Student: What does the starting design look like, and how does it sit? The target is a bacterial molybdopterin synthase sulfur carrier subunit.

Target sequence: MSIITVKIPTPLRPLTAGQAEVKIEGATVGEVLRKMDSQFKGFGDRVLDDGQTVKRFINVFVNEDNIRDKKELDTELKNGDTISILPSIAGGKLATKRHKIYKKFL

Starting nanobody: QVQLQESGGGLVQAGGSLRLSCAASGSDVSKNVMTWYRQAPGKQREWVATMVSGNHLLYASSVEGRFTLSRDNAKNTVYLQMNSLKPEDTAVYYCNLLQGFAQYWGQGTQVTVSS

Computed backbone of the complex, before any changes:
Amino acid sequence: MSIITVKIPTPLRPLTAGQAEVKIEGATVGEVLRKMDSQFKGFGDRVLDDGQTVKRFINVFVNEDNIRDKKELDTELKNGDTISILPSIAGGKLATKRHKIYKKFL
Amino acid sequence: QVQLQESGGGLVQAGGSLRLSCAASGSDVSKNVMTWYRQAPGKQREWVATMVSGNHLLYASSVEGRFTLSRDNAKNTVYLQMNSLKPEDTAVYYCNLLQGFAQYWGQGTQVTVSS
Repeated sequence: MSIITVKIPTPLRPLTAGQAEVKIEGATVGEVLRKMDSQFKGFGDRVLDDGQTVKRFINVFVNEDNIRDKKELDTELKNGDTISILPSIAGGKLATKRHKIYKKFL
Repeated sequence: QVQLQESGGGLVQAGGSLRLSCAASGSDVSKNVMTWYRQAPGKQREWVATMVSGNHLLYASSVEGRFTLSRDNAKNTVYLQMNSLKPEDTAVYYCNLLQGFAQYWGQGTQVTVSS
């Protein structure tokens, strides 16, 4: 049983009742994001395609790691992990040079 | 190009009511997430209420039961009915439209509640 902190980007905070962070229990990224959608209606429509994959304009991180470099929604979580949801800069096709800007802030 | 215009603010005595309007152009209010924020002097902008859809409305605990969201799709306008106003509700109220991850903001309307 893992308690996860989900960090909500500013544009999506209206969907989480203004919260910048939400605590959710879950074993995988997919489980946590689906629970977020269940608890906060409309959340999934902004982050996931049909509840199955992360939208290409969205990056999801577990701590410092992009889940696209792991098992995506099947990425396993440990107690105290943080999920960050961030918009992609250039239409999801970024980033052969990738992520330097927001890694600087993590 | 999306533009938002708030109106309906003003000075009102505690216990009074105001209705704020947010008229949108360039995007349909019925197809997007519409949010009201407020900002009092010297404080951070505070979430007030969100219309996720016509049947899914969210309110901050400080305003629940007193504030009501509605919309008029023909006028492309969202309303915030504010009843039982308190001095603590004094702020500039901002309308926000979320289209995908793009946010659009109005210029704000001042609400002042005197005791």

Tutor: Numbering each chain sequentially, the binder's CDR1, CDR2 and framework Trp47 cover the target's helical Pro14 and Leu15 and the following loop. CDR3 meets the target's Pro11, with the binder's Phe101 also reaching Leu12, Arg46, Ile58 and Pro87. All structures and binding effects here are computed estimates that only experiments could confirm.

Student: What does Thr50Ser do? This CDR2 threonine packs against the target's Pro14 and hydrogen-bonds to its backbone.

Tutor: The variant is superior by the score and becomes the working design. Serine keeps both interactions, so the contacts don't explain the gain.

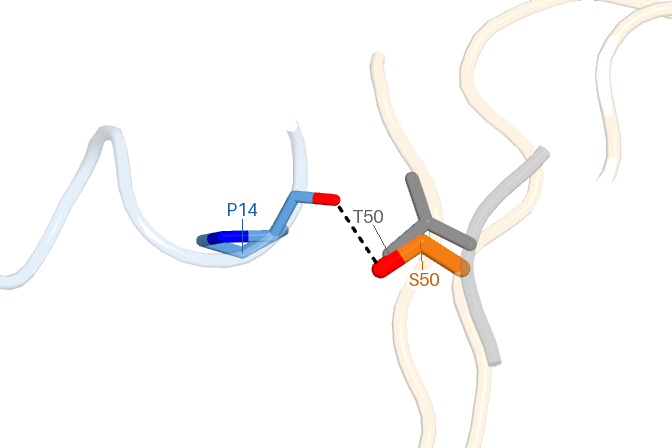
Thr50Ser beside the target's Pro14, with the old side chain gray, the new one orange and target residues blue. In every panel, a dashed line is a polar contact in that particular model; a bond that most other predictions lack is treated as absent in the text.

Student: And Val52Ile, where CDR2 rests on the target's Leu15?

Tutor: It is expected to be a weaker binder, so valine stays. No reliable pose emerges; the extra carbon may fit poorly.

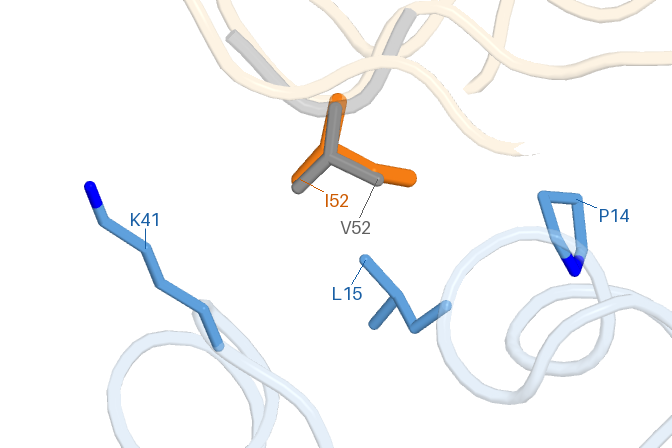
Val52Ile with the target's Pro14, Leu15 and Lys41.

Student: His56, also in CDR2, lies against the target's Lys41. How does His56Ser fare?

Tutor: By the score it is inferior, and its placement is uncertain. Serine is perhaps too short to replace the ring against lysine's long side chain.

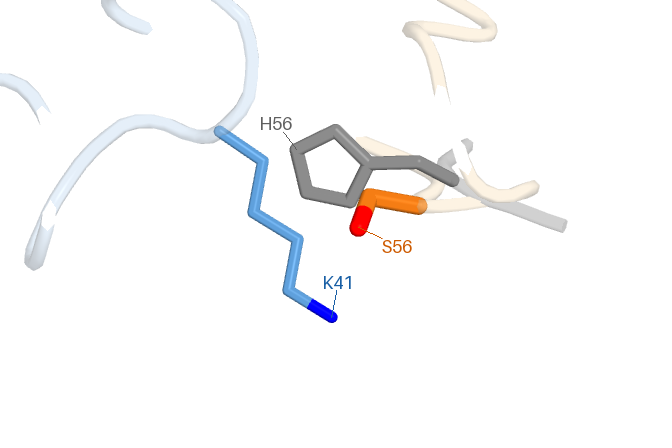
His56Ser near the target's Lys41.

Student: In the working design, Val33 of CDR1 only grazes the target's Pro14 and Arg46. What about Val33Leu?

Tutor: A stronger binder is expected, and leucine is carried forward. It packs against the target's Pro14 and Leu15, probably because its longer nonpolar side chain spans a gap. The binder's Trp47 also gains contact with the target's Pro14, and Phe101 with the target's Phe57.

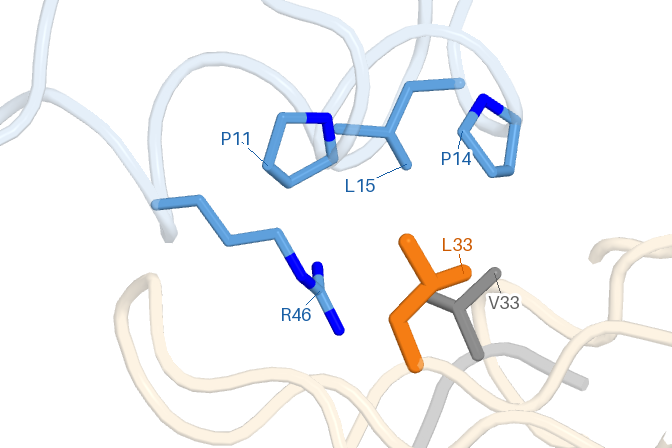
Val33Leu among the target's Pro11, Pro14, Leu15 and Arg46.

Student: Does Leu33Phe suit that spot on the target's Pro14 and Leu15?

Tutor: It is far inferior by the score, with no dependable pose. A rigid aromatic ring may be too bulky there, and leucine remains.

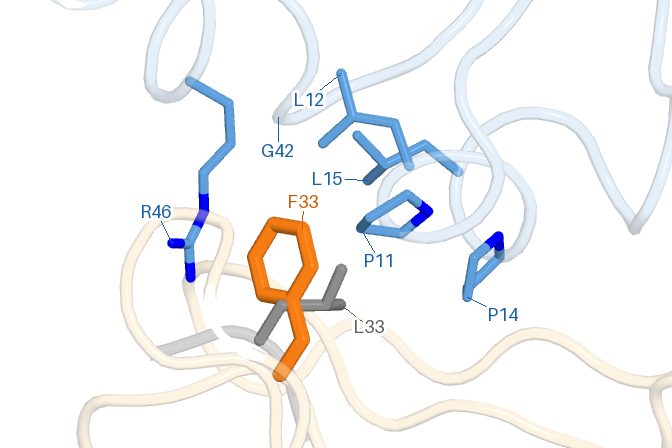
Leu33Phe with target residues including Pro14, Leu15 and Arg46.

Student: What if His56Arg replaces the ring lying against the target's Lys41?

Tutor: That variant is expected to be a weaker binder. Yet arginine hydrogen-bonds to the backbone of the target's Leu15 and Lys41 and packs against Phe40 and Lys41, while the binder's Val52 gains the target's Gly42. A positive charge beside lysine might outweigh those additions.

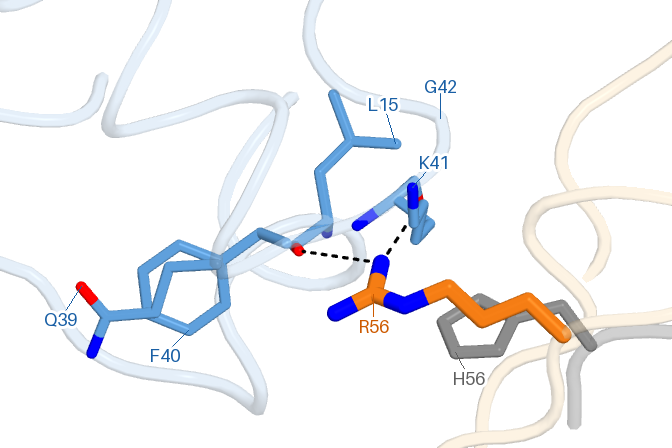
His56Arg near the target's Leu15, Phe40 and Lys41.

Student: Gln103 in CDR3 touches the target's Pro11. What comes of Gln103Leu?

Tutor: A much weaker binder is expected, so glutamine stays. Leucine still touches that proline, and the contacts offer no explanation.

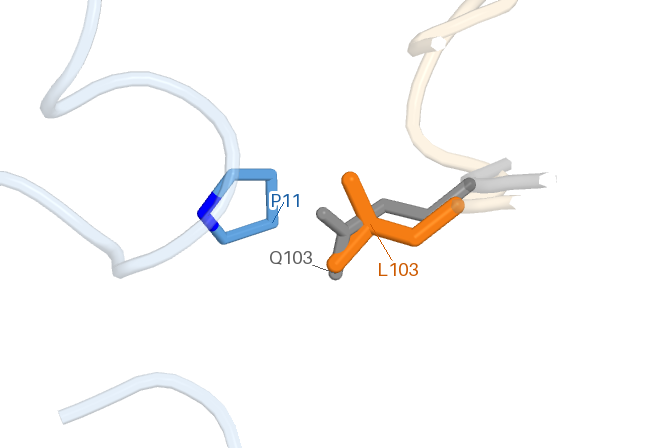
Gln103Leu beside the target's Pro11.

Student: Ser50 packs and hydrogen-bonds at the target's Pro14. What happens on reverting it with Ser50Thr?

Tutor: The reversion is inferior by the score. Threonine keeps the packing but loses the hydrogen bond, and the binder's Leu33 loses contact with that proline. Threonine made this bond in the starting design, so its methyl group may be more awkward alongside leucine.

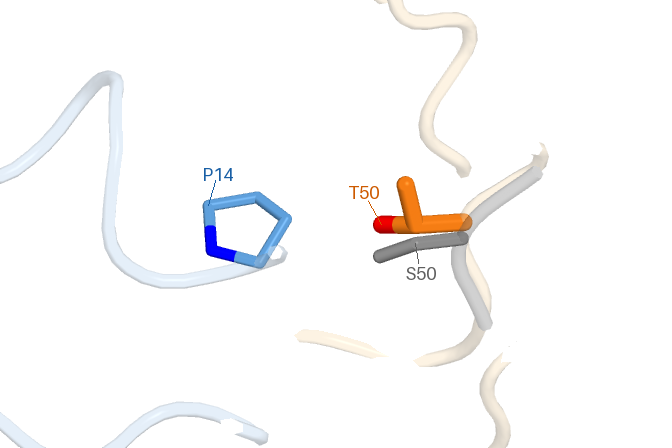
Ser50Thr next to the target's Pro14.

Student: How about Leu98Ile, at another CDR3 contact with the target's Pro11?

Tutor: Expect a weaker binder; leucine is kept. Isoleucine touches the target's Pro11 and Pro14, but the binder's Trp47 loses Pro14. Branching nearer the backbone may shift the surrounding packing.

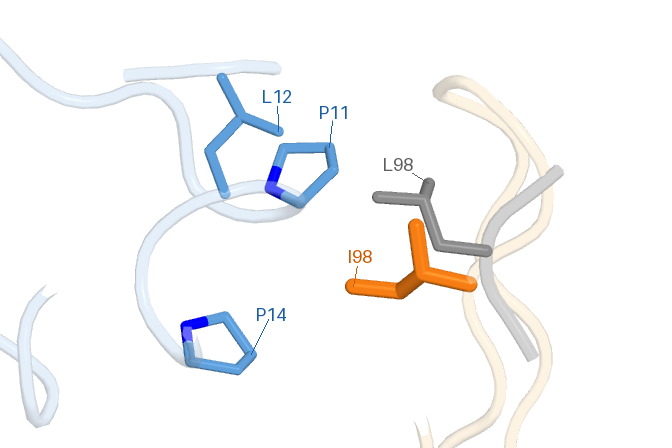
Leu98Ile with the target's Pro11, Leu12 and Pro14.

Student: And Ser50Leu, replacing the serine bonded to the target's Pro14 backbone?

Tutor: By the score this is far inferior, and no convincing pose is found. Leucine has no hydroxyl for that bond and probably needs too much room.

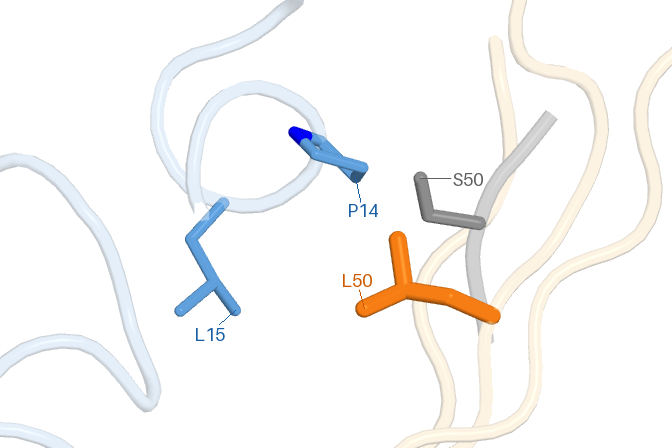
Ser50Leu near the target's Pro14 and Leu15.

Student: Val52 and Leu58 of CDR2 both contact the target's Leu15. What does Val52Trp+Leu58Glu do?

Tutor: The pair is expected to be a much weaker binder, with no trustworthy placement, and is dropped. Either a large ring or a charge could disturb packing around that leucine, but their effects can't be separated.

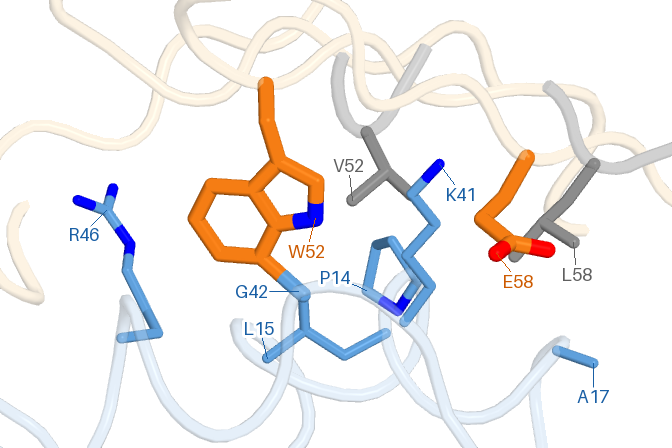
Val52Trp+Leu58Glu with target residues including Leu15, Ala17 and Lys41.

Student: What about Val52Pro+Gln103Met? The old residues touch the target's Leu15 and Pro11, respectively.

Tutor: This variant is superior by the score, and both substitutions join the working design. Each keeps its predecessor's contact. The binder's Lys31 gains a backbone hydrogen bond to the target's Arg46, and Leu58 reaches the target's Ala17. Proline may steady CDR2, and flexible methionine may fit the target's proline ring, but neither can be credited alone.

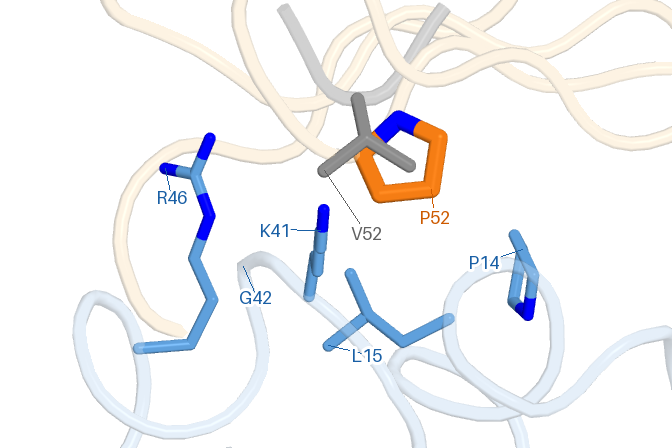
Val52Pro, one of the two substitutions, near the target's Pro14, Leu15 and Lys41.

Student: Consider Leu33Gln+Ser50Val. Leu33 covers the target's Pro14 and Leu15, and Ser50 packs and hydrogen-bonds at Pro14.

Tutor: A far weaker binder is expected, so neither is kept. Gln33 trades the packing for a hydrogen bond to the target's Pro11 backbone, while Val50 touches Pro14 without bonding. The backbone bond to the target's Arg46 passes from the binder's Lys31 to Gly100. The binder's Leu58 loses the target's Ala17, and Phe101 loses Pro11. Either substitution could be responsible.

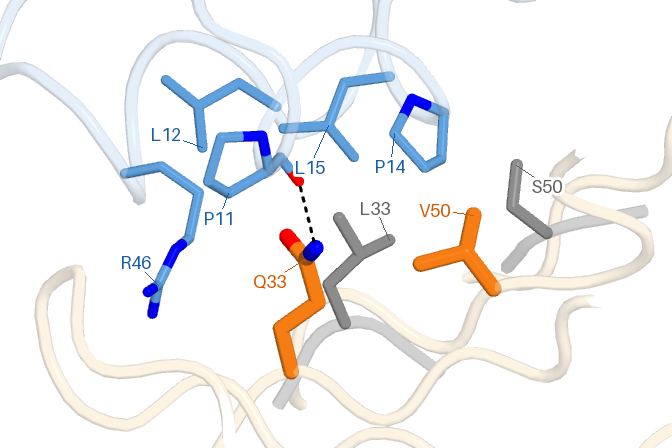
Leu33Gln+Ser50Val with target residues including Pro11, Pro14 and Leu15.

Student: Phe101 in CDR3 now touches the target's Pro9, Pro11, Leu12, Phe57, Ile58, Leu86, Pro87 and Phe105. How does Phe101Met compare?

Tutor: It is expected to be a stronger binder and becomes the working design. Methionine keeps those contacts except Leu86 and Phe105, and the binder's Trp47 loses the target's Gly18. A flexible chain may settle into this hydrophobic pocket more comfortably than a ring, even while touching less.

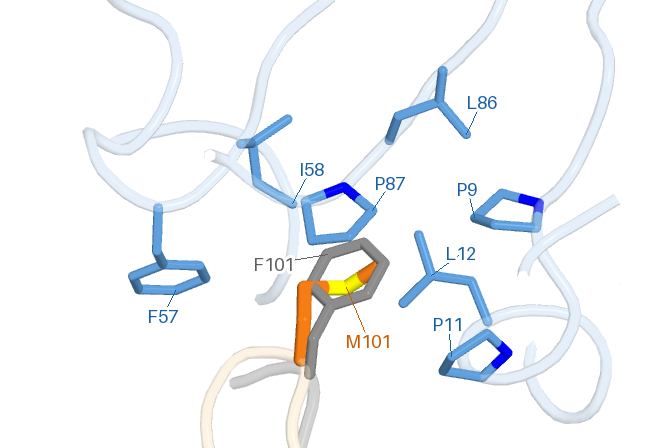
Phe101Met among target residues including Pro9, Leu12, Phe57, Ile58 and Pro87.

Student: His56 still lies against the target's Lys41. What does His56Arg do in this setting?

Tutor: Again it is inferior by the score, so histidine stays. This time arginine simply packs against the lysine, and charge repulsion remains a plausible cost.

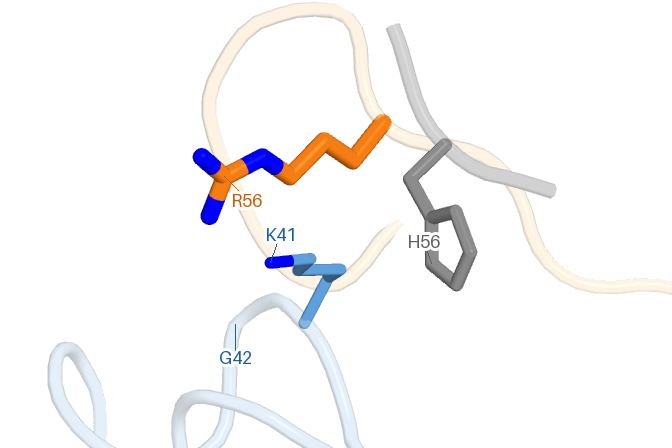
His56Arg beside the target's Lys41 and Gly42.

Student: And Leu33Tyr, at the contact with the target's Pro14 and Leu15?

Tutor: The expectation is a much weaker binder, without a reliable pose. As with phenylalanine, the ring probably crowds the site.

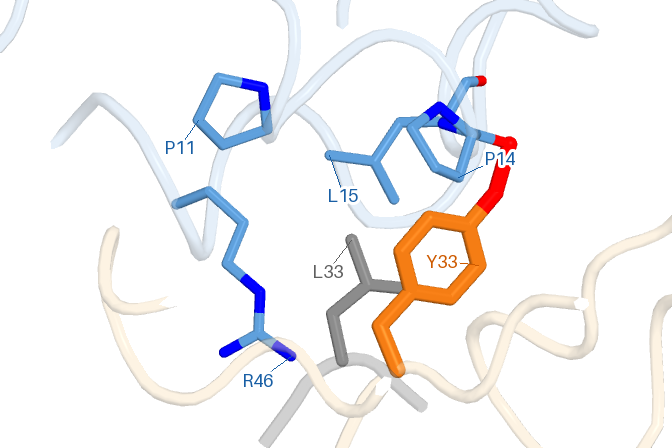
Leu33Tyr with the target's Pro11, Pro14, Leu15 and Arg46.

Student: What if Leu33Gly removes the side chain covering those two target residues?

Tutor: That is far inferior by the score. Glycine merely brushes the target's Arg46, presumably leaving a gap over Pro14 and Leu15. The binder's Trp47 regains the target's Gly18, and Leu98 replaces Lys31 in the backbone bond to Arg46, evidently without compensating.

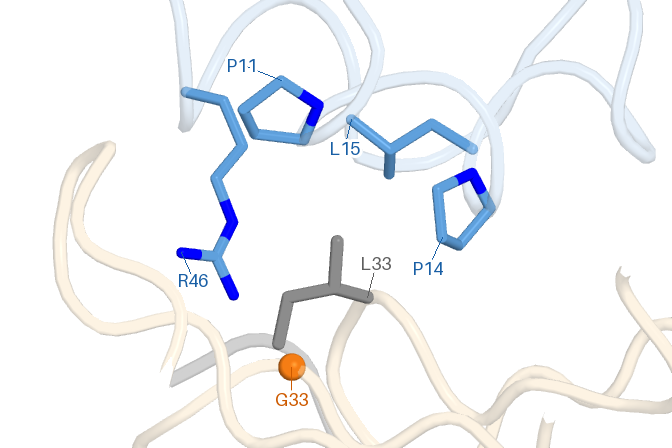
Leu33Gly near the target's Pro11, Pro14, Leu15 and Arg46.

Student: How does Leu33Lys fare in place of the leucine on the target's Pro14 and Leu15?

Tutor: It is expected to be a far weaker binder, and its pose is unresolved. Putting a positive charge on a nonpolar patch near the target's Arg46 is probably costly, so leucine stays.

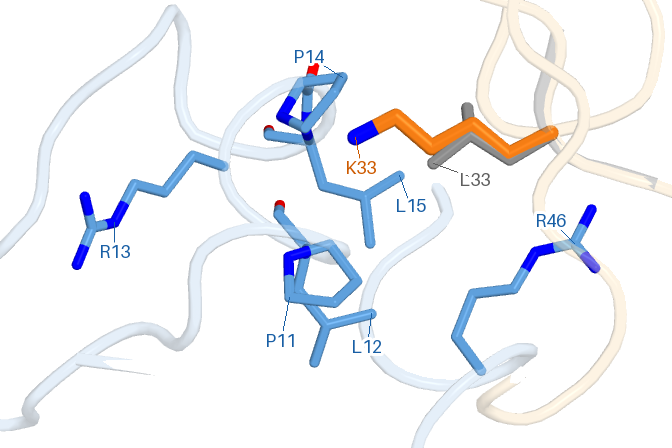
Leu33Lys laid onto the earlier design's pose, with target residues including Pro14, Leu15 and Arg46.

Student: Which design is best overall?

Tutor: The one carrying Val33Leu+Thr50Ser+Val52Pro+Phe101Met+Gln103Met. It is far superior to the start by the score, and its interface is predicted with confidence.

Final nanobody: QVQLQESGGGLVQAGGSLRLSCAASGSDVSKNLMTWYRQAPGKQREWVASMPSGNHLLYASSVEGRFTLSRDNAKNTVYLQMNSLKPEDTAVYYCNLLQGMAMYWGQGTQVTVSS

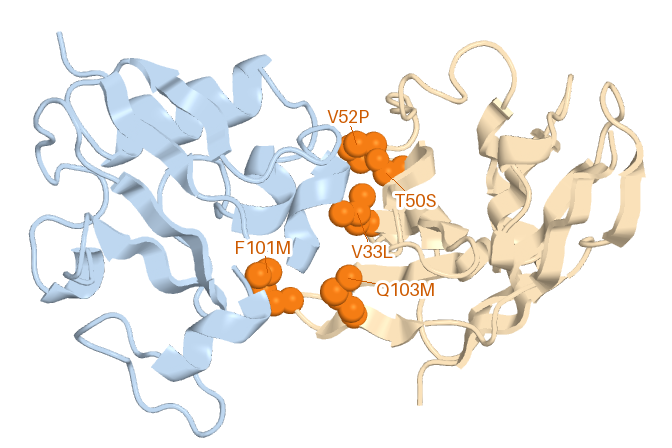
The final complex, with the target pale blue, the binder pale orange and side chains that differ from the start as orange spheres.

Student: So what does this target want from a binder?

Tutor: The predictions favor closely fitted, mostly nonpolar cover for the target's Pro11, Pro14 and Leu15. On the binder, that means a medium aliphatic leucine at 33 and a small serine at 50 that hydrogen-bonds to the target's Pro14 backbone, supported by Thr35, Trp47 and Leu58. In CDR3 they favor Leu98 against the target's Pro11 and flexible Met101 in the pocket around the target's Leu12, Phe57 and Ile58. Pro52 and Met103 are favored as a pair, and His56 is preferred beside the target's Lys41.

They disfavor aromatic rings, lysine or glycine at binder position 33, larger residues at 50, isoleucine at 52 or 98, serine or arginine at 56, and leucine at 103. Extra contacts alone do not ensure stronger predicted binding; size, shape and charge appear to matter more.